Student: What catches my eye in this site is a phenylalanine, the only one there, on a loop right after a histidine. Which protein is it on?

Tutor: It belongs to RidA, an enamine deaminase from an unclassified Arthrobacter. Around that ring lie other loops and a stretch of helix that mixes charged and polar residues with small alanines. The binder is a nanobody, which meets its target mainly through three loops, CDR1 to CDR3.

Student: Here are the two starting sequences, numbered straight along each chain.
Target, RidA: MKRKLEAATVGPFSAGIISDGICYLSAQGGLDPMTGDVVPGGIRAETRQAMENIAAILASGGMTLDDVLTVTCYLTDISEWPAMNEEYASHFGADQILPARTAVAVAALPLNLRIEIAATARAPR
Starting nanobody: QVQLQESGGGLVQPGGSLRLSCAASGSSISDYLMGWYRQPPGKQREWVATIQPNGATLYADSVKGRFAISRDNAKNTVYLQMNDLKPEDTAVYYCNAIRGRDSSWGQGTQVTVSS

Computed backbone of the complex, before any changes:
């Protein structure tokens, strides 16, 4: 049965959809949830905020980053991949099984974001 | 390992207010995603509010506008200010701390809203 996470959005989409034991998350960028603005500080700050936004949305459904199965990172500048990767890695523990991941460059992202991160996660029954 | 202890629960009339506290020990909460959950009588635990390390907050629709989560990293404490309380807010309230795969829970504090 299809159900949505309670976390609200401001656009025509859900923050997350759960069906058949999988949570499908909308992509998250480095937007401050209080203001809607892109956080200052470049790719590292935007990656940190995107990962924190994902974690907060997962928590609304009783999940953590340990439940994440797949990740797709969309970058507007592939040369920023090493800095993004360092910040991304800091959100996972040393013994944690890491999600399957794709990272690609795209022509542009909304709001002139440097990065958006899409994810799927295992969900509680 | 962070350890959490909730306090501030009690009996309150509809329309009243309470402030819950969650004192953390064992580790600083400054890098933790902190949250409040509640378990109403006979129901499963449900999410109430989350506050990110940077102070950004997210609320369940049922409490938005009435509840406010905040953190004081210097005191290693998270708060839930509950205003305009309703009978459906009756539950055991739990504090939760998440960092990566680590998830720690408090023991809970009872909130009862009754006329």

Tutor: One caution: the structures and the effects we discuss are all computed, by predicting each complex and scoring its interface, and none is measured.

Student: Then let's begin in CDR3. What does R101V do, trading a long, charged side chain for a short, greasy one?

Tutor: It ranks better than the start. Arg101 packs on the target's Asp66 and Gln96, and its side chain hydrogen-bonds to the backbone of Asp95. Val101 gives up that bond but packs on Leu65, Asp66, Phe92 and Gln96. A greasy side chain probably suits Leu65 and Phe92, enough to outweigh two contacts lost in CDR2. R101V joins the working design.

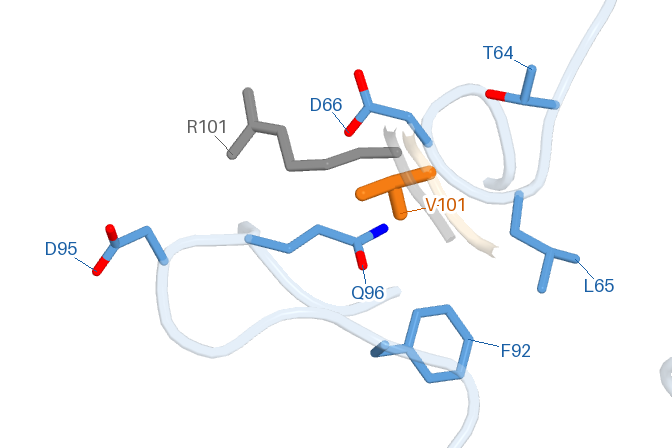
R101V, with the old side chain gray, the new one orange and target residues, including Leu65, Asp66 and Phe92, blue. Each close-up shows one of several predicted models, with close polar atoms joined by dashes; some don't hold up in repeat predictions, and the text doesn't count them.

Student: In CDR1, how does L33F fare, with an aromatic ring replacing leucine?

Tutor: Computed binding goes down sharply. Leu33 packs on the target's Ala55 and Ala56, but with Phe33 the model can't settle on a placement, so no new contact can be trusted. The ring may simply be too big for the space leucine fills. The working design keeps Leu33.

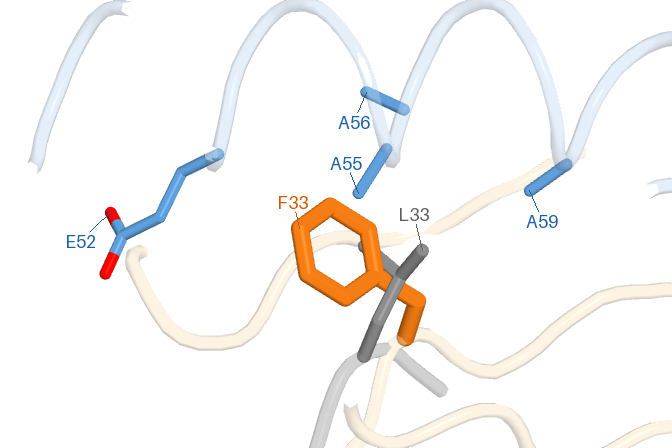
L33F, shown with target residues Glu52, Ala55, Ala56 and Ala59.

Student: Back to CDR3. What about I98Y, which adds a ring and a hydroxyl?

Tutor: This mutant scores far below the working design. Ile98 packs on the target's Thr64; Tyr98 leaves the predicted complex without a dependable arrangement. Size is again a plausible culprit, though the hydroxyl changes too. Ile98 stays.

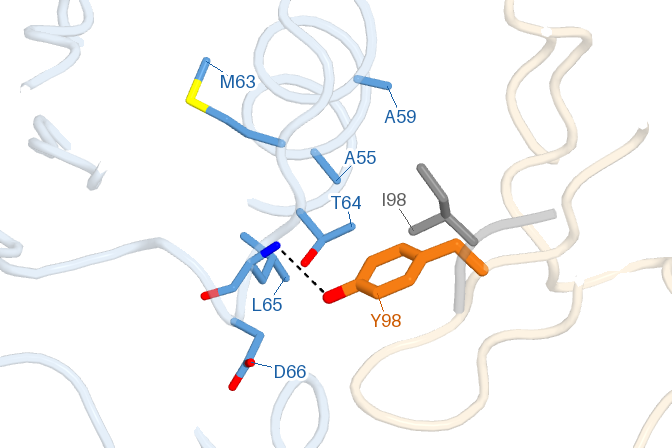
I98Y, shown with target residues including Ala59, Met63 and Thr64.

Student: And L33K, putting a positive charge at the CDR1 position?

Tutor: It is much less likely to bind, by the model. The contacts with the target's Ala55 and Ala56 give way to an uncertain pose. A charged side chain likely finds little to reward it against alanines. Leucine remains.

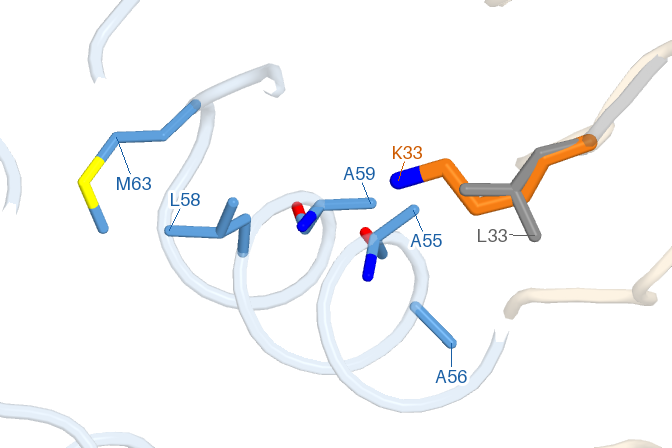
L33K, laid onto the earlier design's pose, with target residues including Ala55, Ala56 and Ala59.

Student: Now CDR2. Does Q52N matter? It keeps the amide and only shortens the side chain.

Tutor: Yes: the mutant underperforms badly in silico. Gln52 hydrogen-bonds to the target's Gln49 and Asn53 and packs on Ala56. With Asn52, the prediction no longer commits to a binding arrangement. Since the amide is unchanged, reach is the likelier problem. Gln52 is kept.

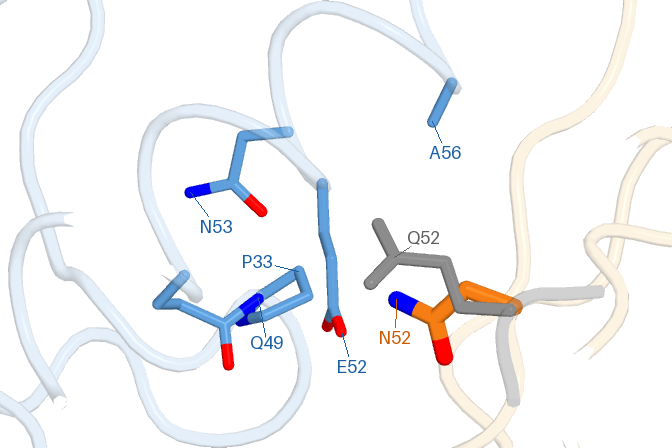
Q52N, shown with target residues including Gln49, Asn53 and Ala56.

Student: In CDR3, what follows from G100R, a big charged side chain where there was none?

Tutor: The mutant ranks worse, though not disastrously. Gly100 only grazes the target's Thr64, Leu65 and His91. Arg100 packs on His91 and its side chain hydrogen-bonds to the backbone of Ser90, while Asn54 and Ala56 in CDR2 also gain contacts. More contacts, yet a poorer result: the contacts don't explain it. The glycine stays.

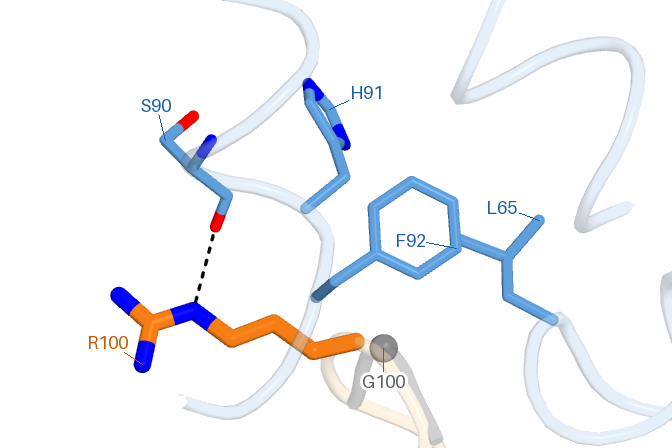
G100R, shown with target residues Leu65, Ser90, His91 and Phe92.

Student: What if residue 98 becomes small and polar, as in I98S?

Tutor: Computed binding drops a long way. Ile98's packing on the target's Thr64 is replaced by a pose the model doubts. Serine has lost most of the greasy bulk, which probably hurts. The working design is unchanged.

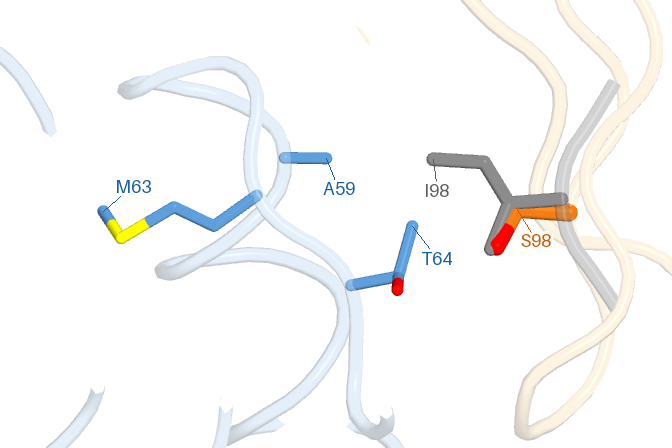
I98S, shown with target residues Ala59, Met63 and Thr64.

Student: And Q52M, about as long as glutamine but without the amide?

Tutor: It scores level with the working design. The hydrogen bonds to the target's Gln49 and Asn53 disappear, but Met52 packs on Pro33, Glu52, Asn53 and Ala56. Greasy packing seems to make up for the lost polar contacts. With no gain, Gln52 is retained.

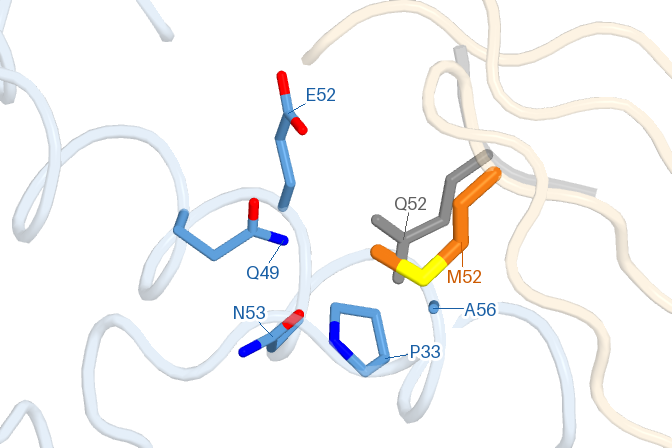
Q52M, shown with target residues including Pro33, Glu52, Asn53 and Ala56.

Student: How about I98F, an aromatic ring without tyrosine's hydroxyl?

Tutor: By the model, this one is far less likely to bind. Ile98's contact with the target's Thr64 gives way to a complex predicted without confidence. As Phe98 lacks the hydroxyl, the ring's size looks like enough to cause trouble. Isoleucine holds its place.

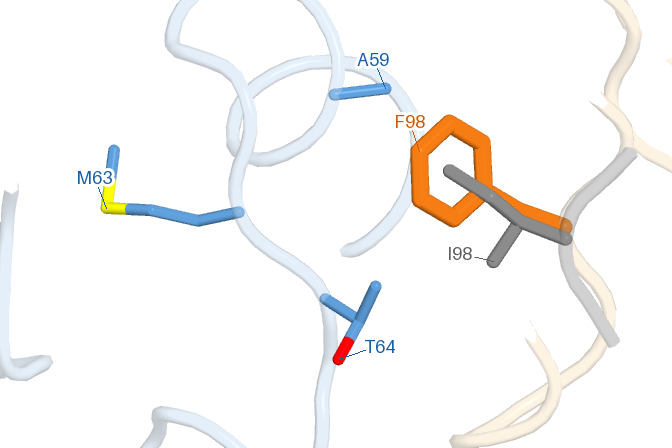
I98F, shown with target residues Ala59, Met63 and Thr64.

Student: Then Q52E, nearly the same shape as glutamine but negatively charged?

Tutor: It falls far below the working design in the ranking. Gln52's bonds to the target's Gln49 and Asn53 and its packing on Ala56 are replaced by nothing the model is sure of. The length is right, so the charge is the suspect, perhaps because the target's own Glu52 is nearby. The edit is dropped.

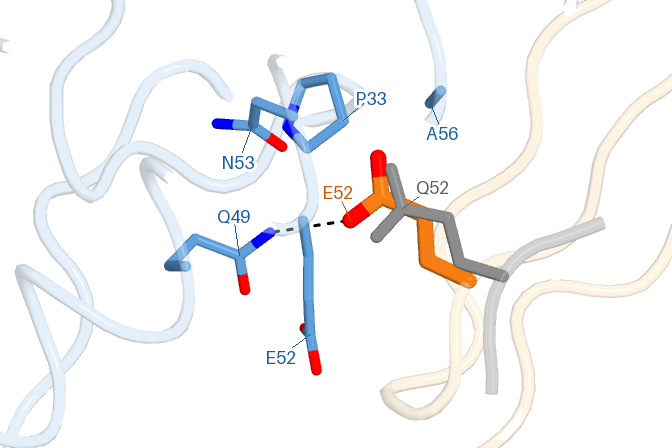
Q52E, shown with target residues including Gln49, Glu52 and Asn53.

Student: And Q52G, which removes the side chain altogether?

Tutor: That mutant does much worse in silico. Without a side chain, Gly52 cannot repeat glutamine's side-chain contacts with Gln49, Asn53 and Ala56 on the target, and the pose becomes unreliable. Gln52 stays.

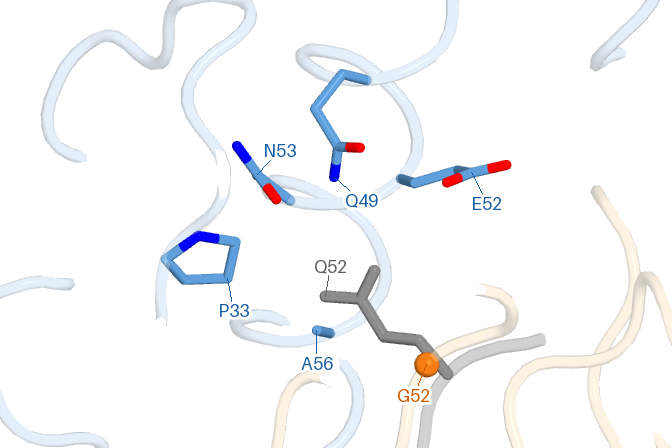
Q52G, shown with target residues including Gln49, Asn53 and Ala56.

Student: Next door in CDR2, what does P53R do, with a long positive side chain in place of a rigid proline?

Tutor: Computed binding goes up. In the working design Pro53 has no steady contact with the target. Arg53 forms a salt bridge with the target's Glu52 and packs on Glu52 and Arg48. It also sits near Arg48's like charge, but the pairing with Glu52 plausibly outweighs that. P53R is carried forward, alongside R101V.

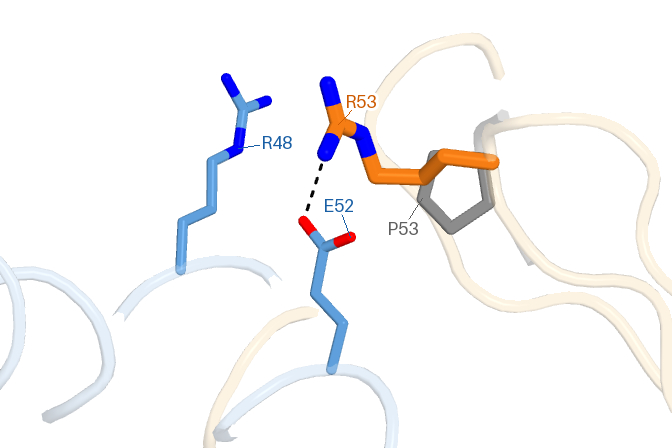
P53R, shown with target residues Arg48 and Glu52.

Student: On that updated design, how does L33I do? It is just as greasy, only branched differently.

Tutor: It ranks worse. Leu33 packs on the target's Ala55 and Ala56, whereas Ile33 keeps Ala55, loses Ala56 and touches Glu52 instead. The changed branching may fit the alanines less well. Leu33 is kept.

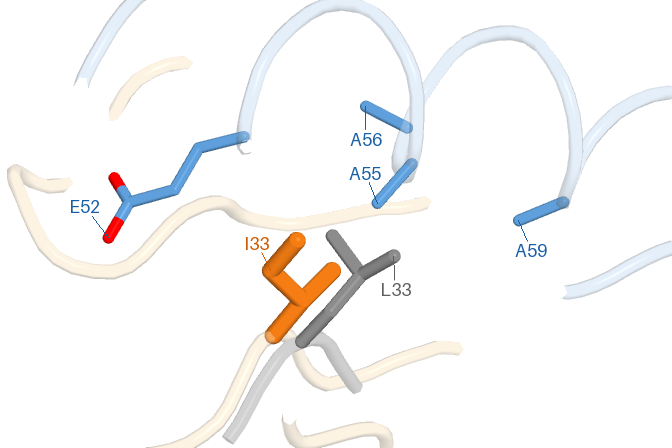
L33I, shown with target residues Glu52, Ala55, Ala56 and Ala59.

Student: And S103A, near the end of CDR3, which strips off a hydroxyl?

Tutor: The mutant outperforms the working design in silico. Residue 103 itself says little about why: serine and alanine alike only skim the target's Thr64. What appears is a hydrogen bond from Val101's backbone to Thr64, which may contribute. S103A is carried forward, so the working design now has Val101, Arg53 and Ala103.

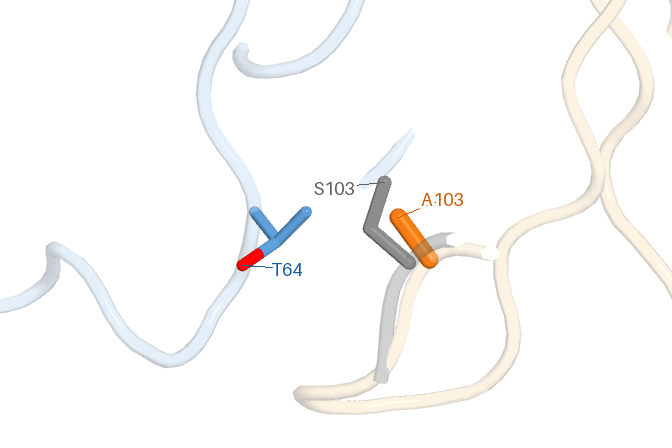
S103A, shown with target residue Thr64.

Student: With those changes in place, what happens if Q52N is tried again?

Tutor: It still scores below the working design, though by less than before. Gln52 now packs on the target's Pro33 and Ala56 and hydrogen-bonds to Asn53. Asn52 merely brushes Pro33 and Gln49, and neighboring Asn54 loses its bond to Asp32. The shorter side chain again seems to fall short. Two edits separate the tests, so neither can be credited with softening the drop. Glutamine stays.

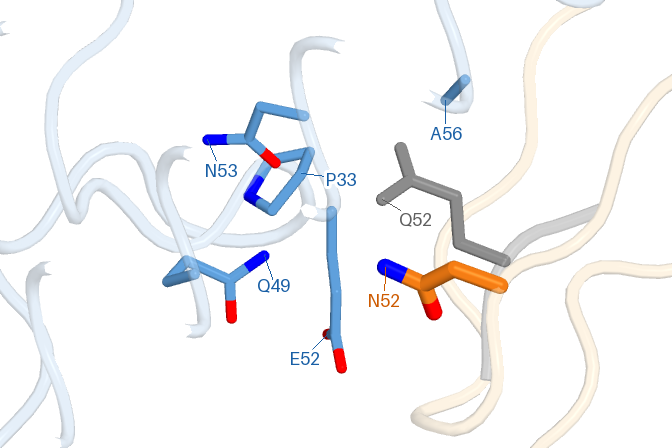
Q52N in the updated design, with target residues including Pro33, Gln49 and Asn53.

Student: What about L58Y, an aromatic swap at the far end of CDR2?

Tutor: There is no real change in predicted binding. Leu58 packs on the target's Ala56; Tyr58 does too, and adds Ala7. Meanwhile Gln52 gains a bond to Gln49 but loses its packing on Pro33. The larger ring appears to be tolerated here, without a benefit. Leu58 remains.

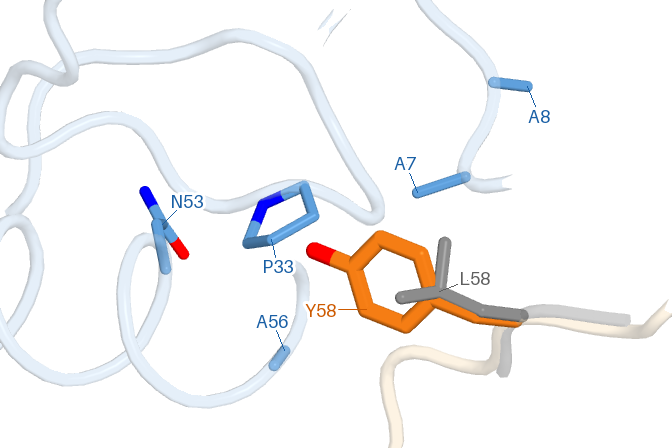
L58Y, shown with target residues including Ala7, Pro33 and Ala56.

Student: And N54F, also in CDR2, swapping a polar side chain for a ring?

Tutor: It ranks about even with the working design. Asn54 hydrogen-bonds to the target's Asp32 and packs on Met34, while Phe54 has only a glancing touch on Met34. Gln52 again picks up Gln49 and gives up Pro33, which may partly compensate. Asn54 is kept.

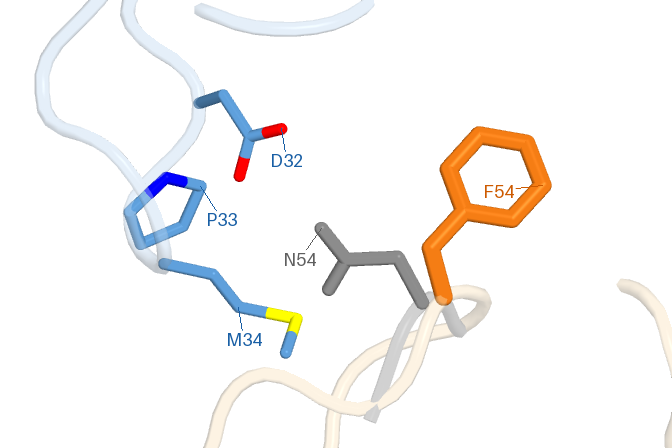
N54F, shown with target residues Asp32, Pro33 and Met34.

Student: Does I98L do any better or worse, being the same size as isoleucine and just as greasy?

Tutor: It is far less likely to bind, by the model. Leu98 still packs on the target's Thr64, as Ile98 does, but Val101's backbone bond to Thr64 is gone. Side-chain shape may matter here, although one lost bond hardly accounts for so large a drop. Ile98 stays.

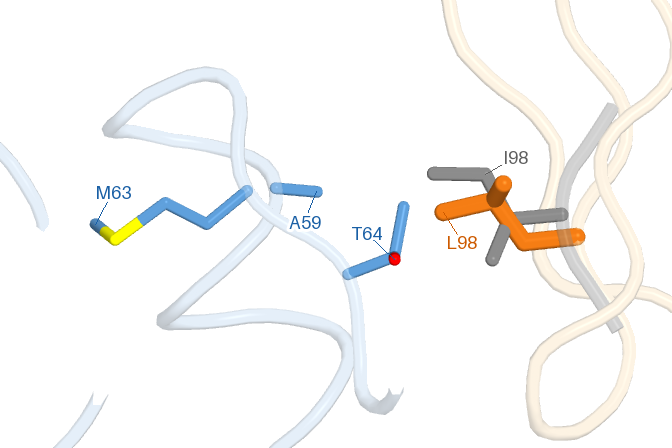
I98L, shown with target residues Ala59, Met63 and Thr64.

Student: So which design comes out on top overall?

Tutor: The one carrying R101V, P53R and S103A, which ranks far better than the start, with a confidently predicted interface.
Final nanobody: QVQLQESGGGLVQPGGSLRLSCAASGSSISDYLMGWYRQPPGKQREWVATIQRNGATLYADSVKGRFAISRDNAKNTVYLQMNDLKPEDTAVYYCNAIRGVDASWGQGTQVTVSS

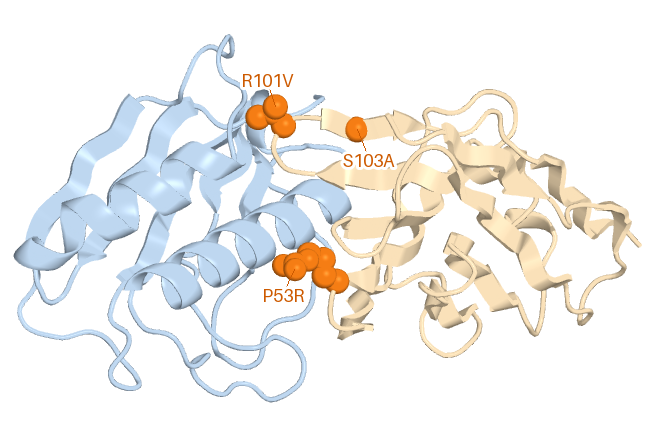
The whole final complex, target pale blue and binder pale orange, with the side chains changed from the start as orange spheres.

Student: What, then, does this target want from a binder?

Tutor: The predictions favor close-fitting, greasy side chains at two binder positions. Residue 33 should be leucine, against the target's Ala55 and Ala56: phenylalanine, lysine and isoleucine all lose ground. Residue 98 should be isoleucine, by Thr64: tyrosine, phenylalanine, serine and even leucine fall far behind.

Residue 52 wants a long, uncharged side chain near Asn53 and Ala56. Glutamine and methionine do equally well, while asparagine, glycine and glutamate do not. At 101, valine beats arginine beside Leu65 and Phe92, and at 53, arginine beats proline by reaching Glu52; each rests on a single comparison.

Positions 54 and 58 look forgiving, since a ring at either changes little. Avoid arginine at 100, even though it adds contacts, and prefer alanine to serine at 103, where the reason is unsettled. The broader lesson is to judge fit and charge at each position, because counting contacts alone would mislead you here.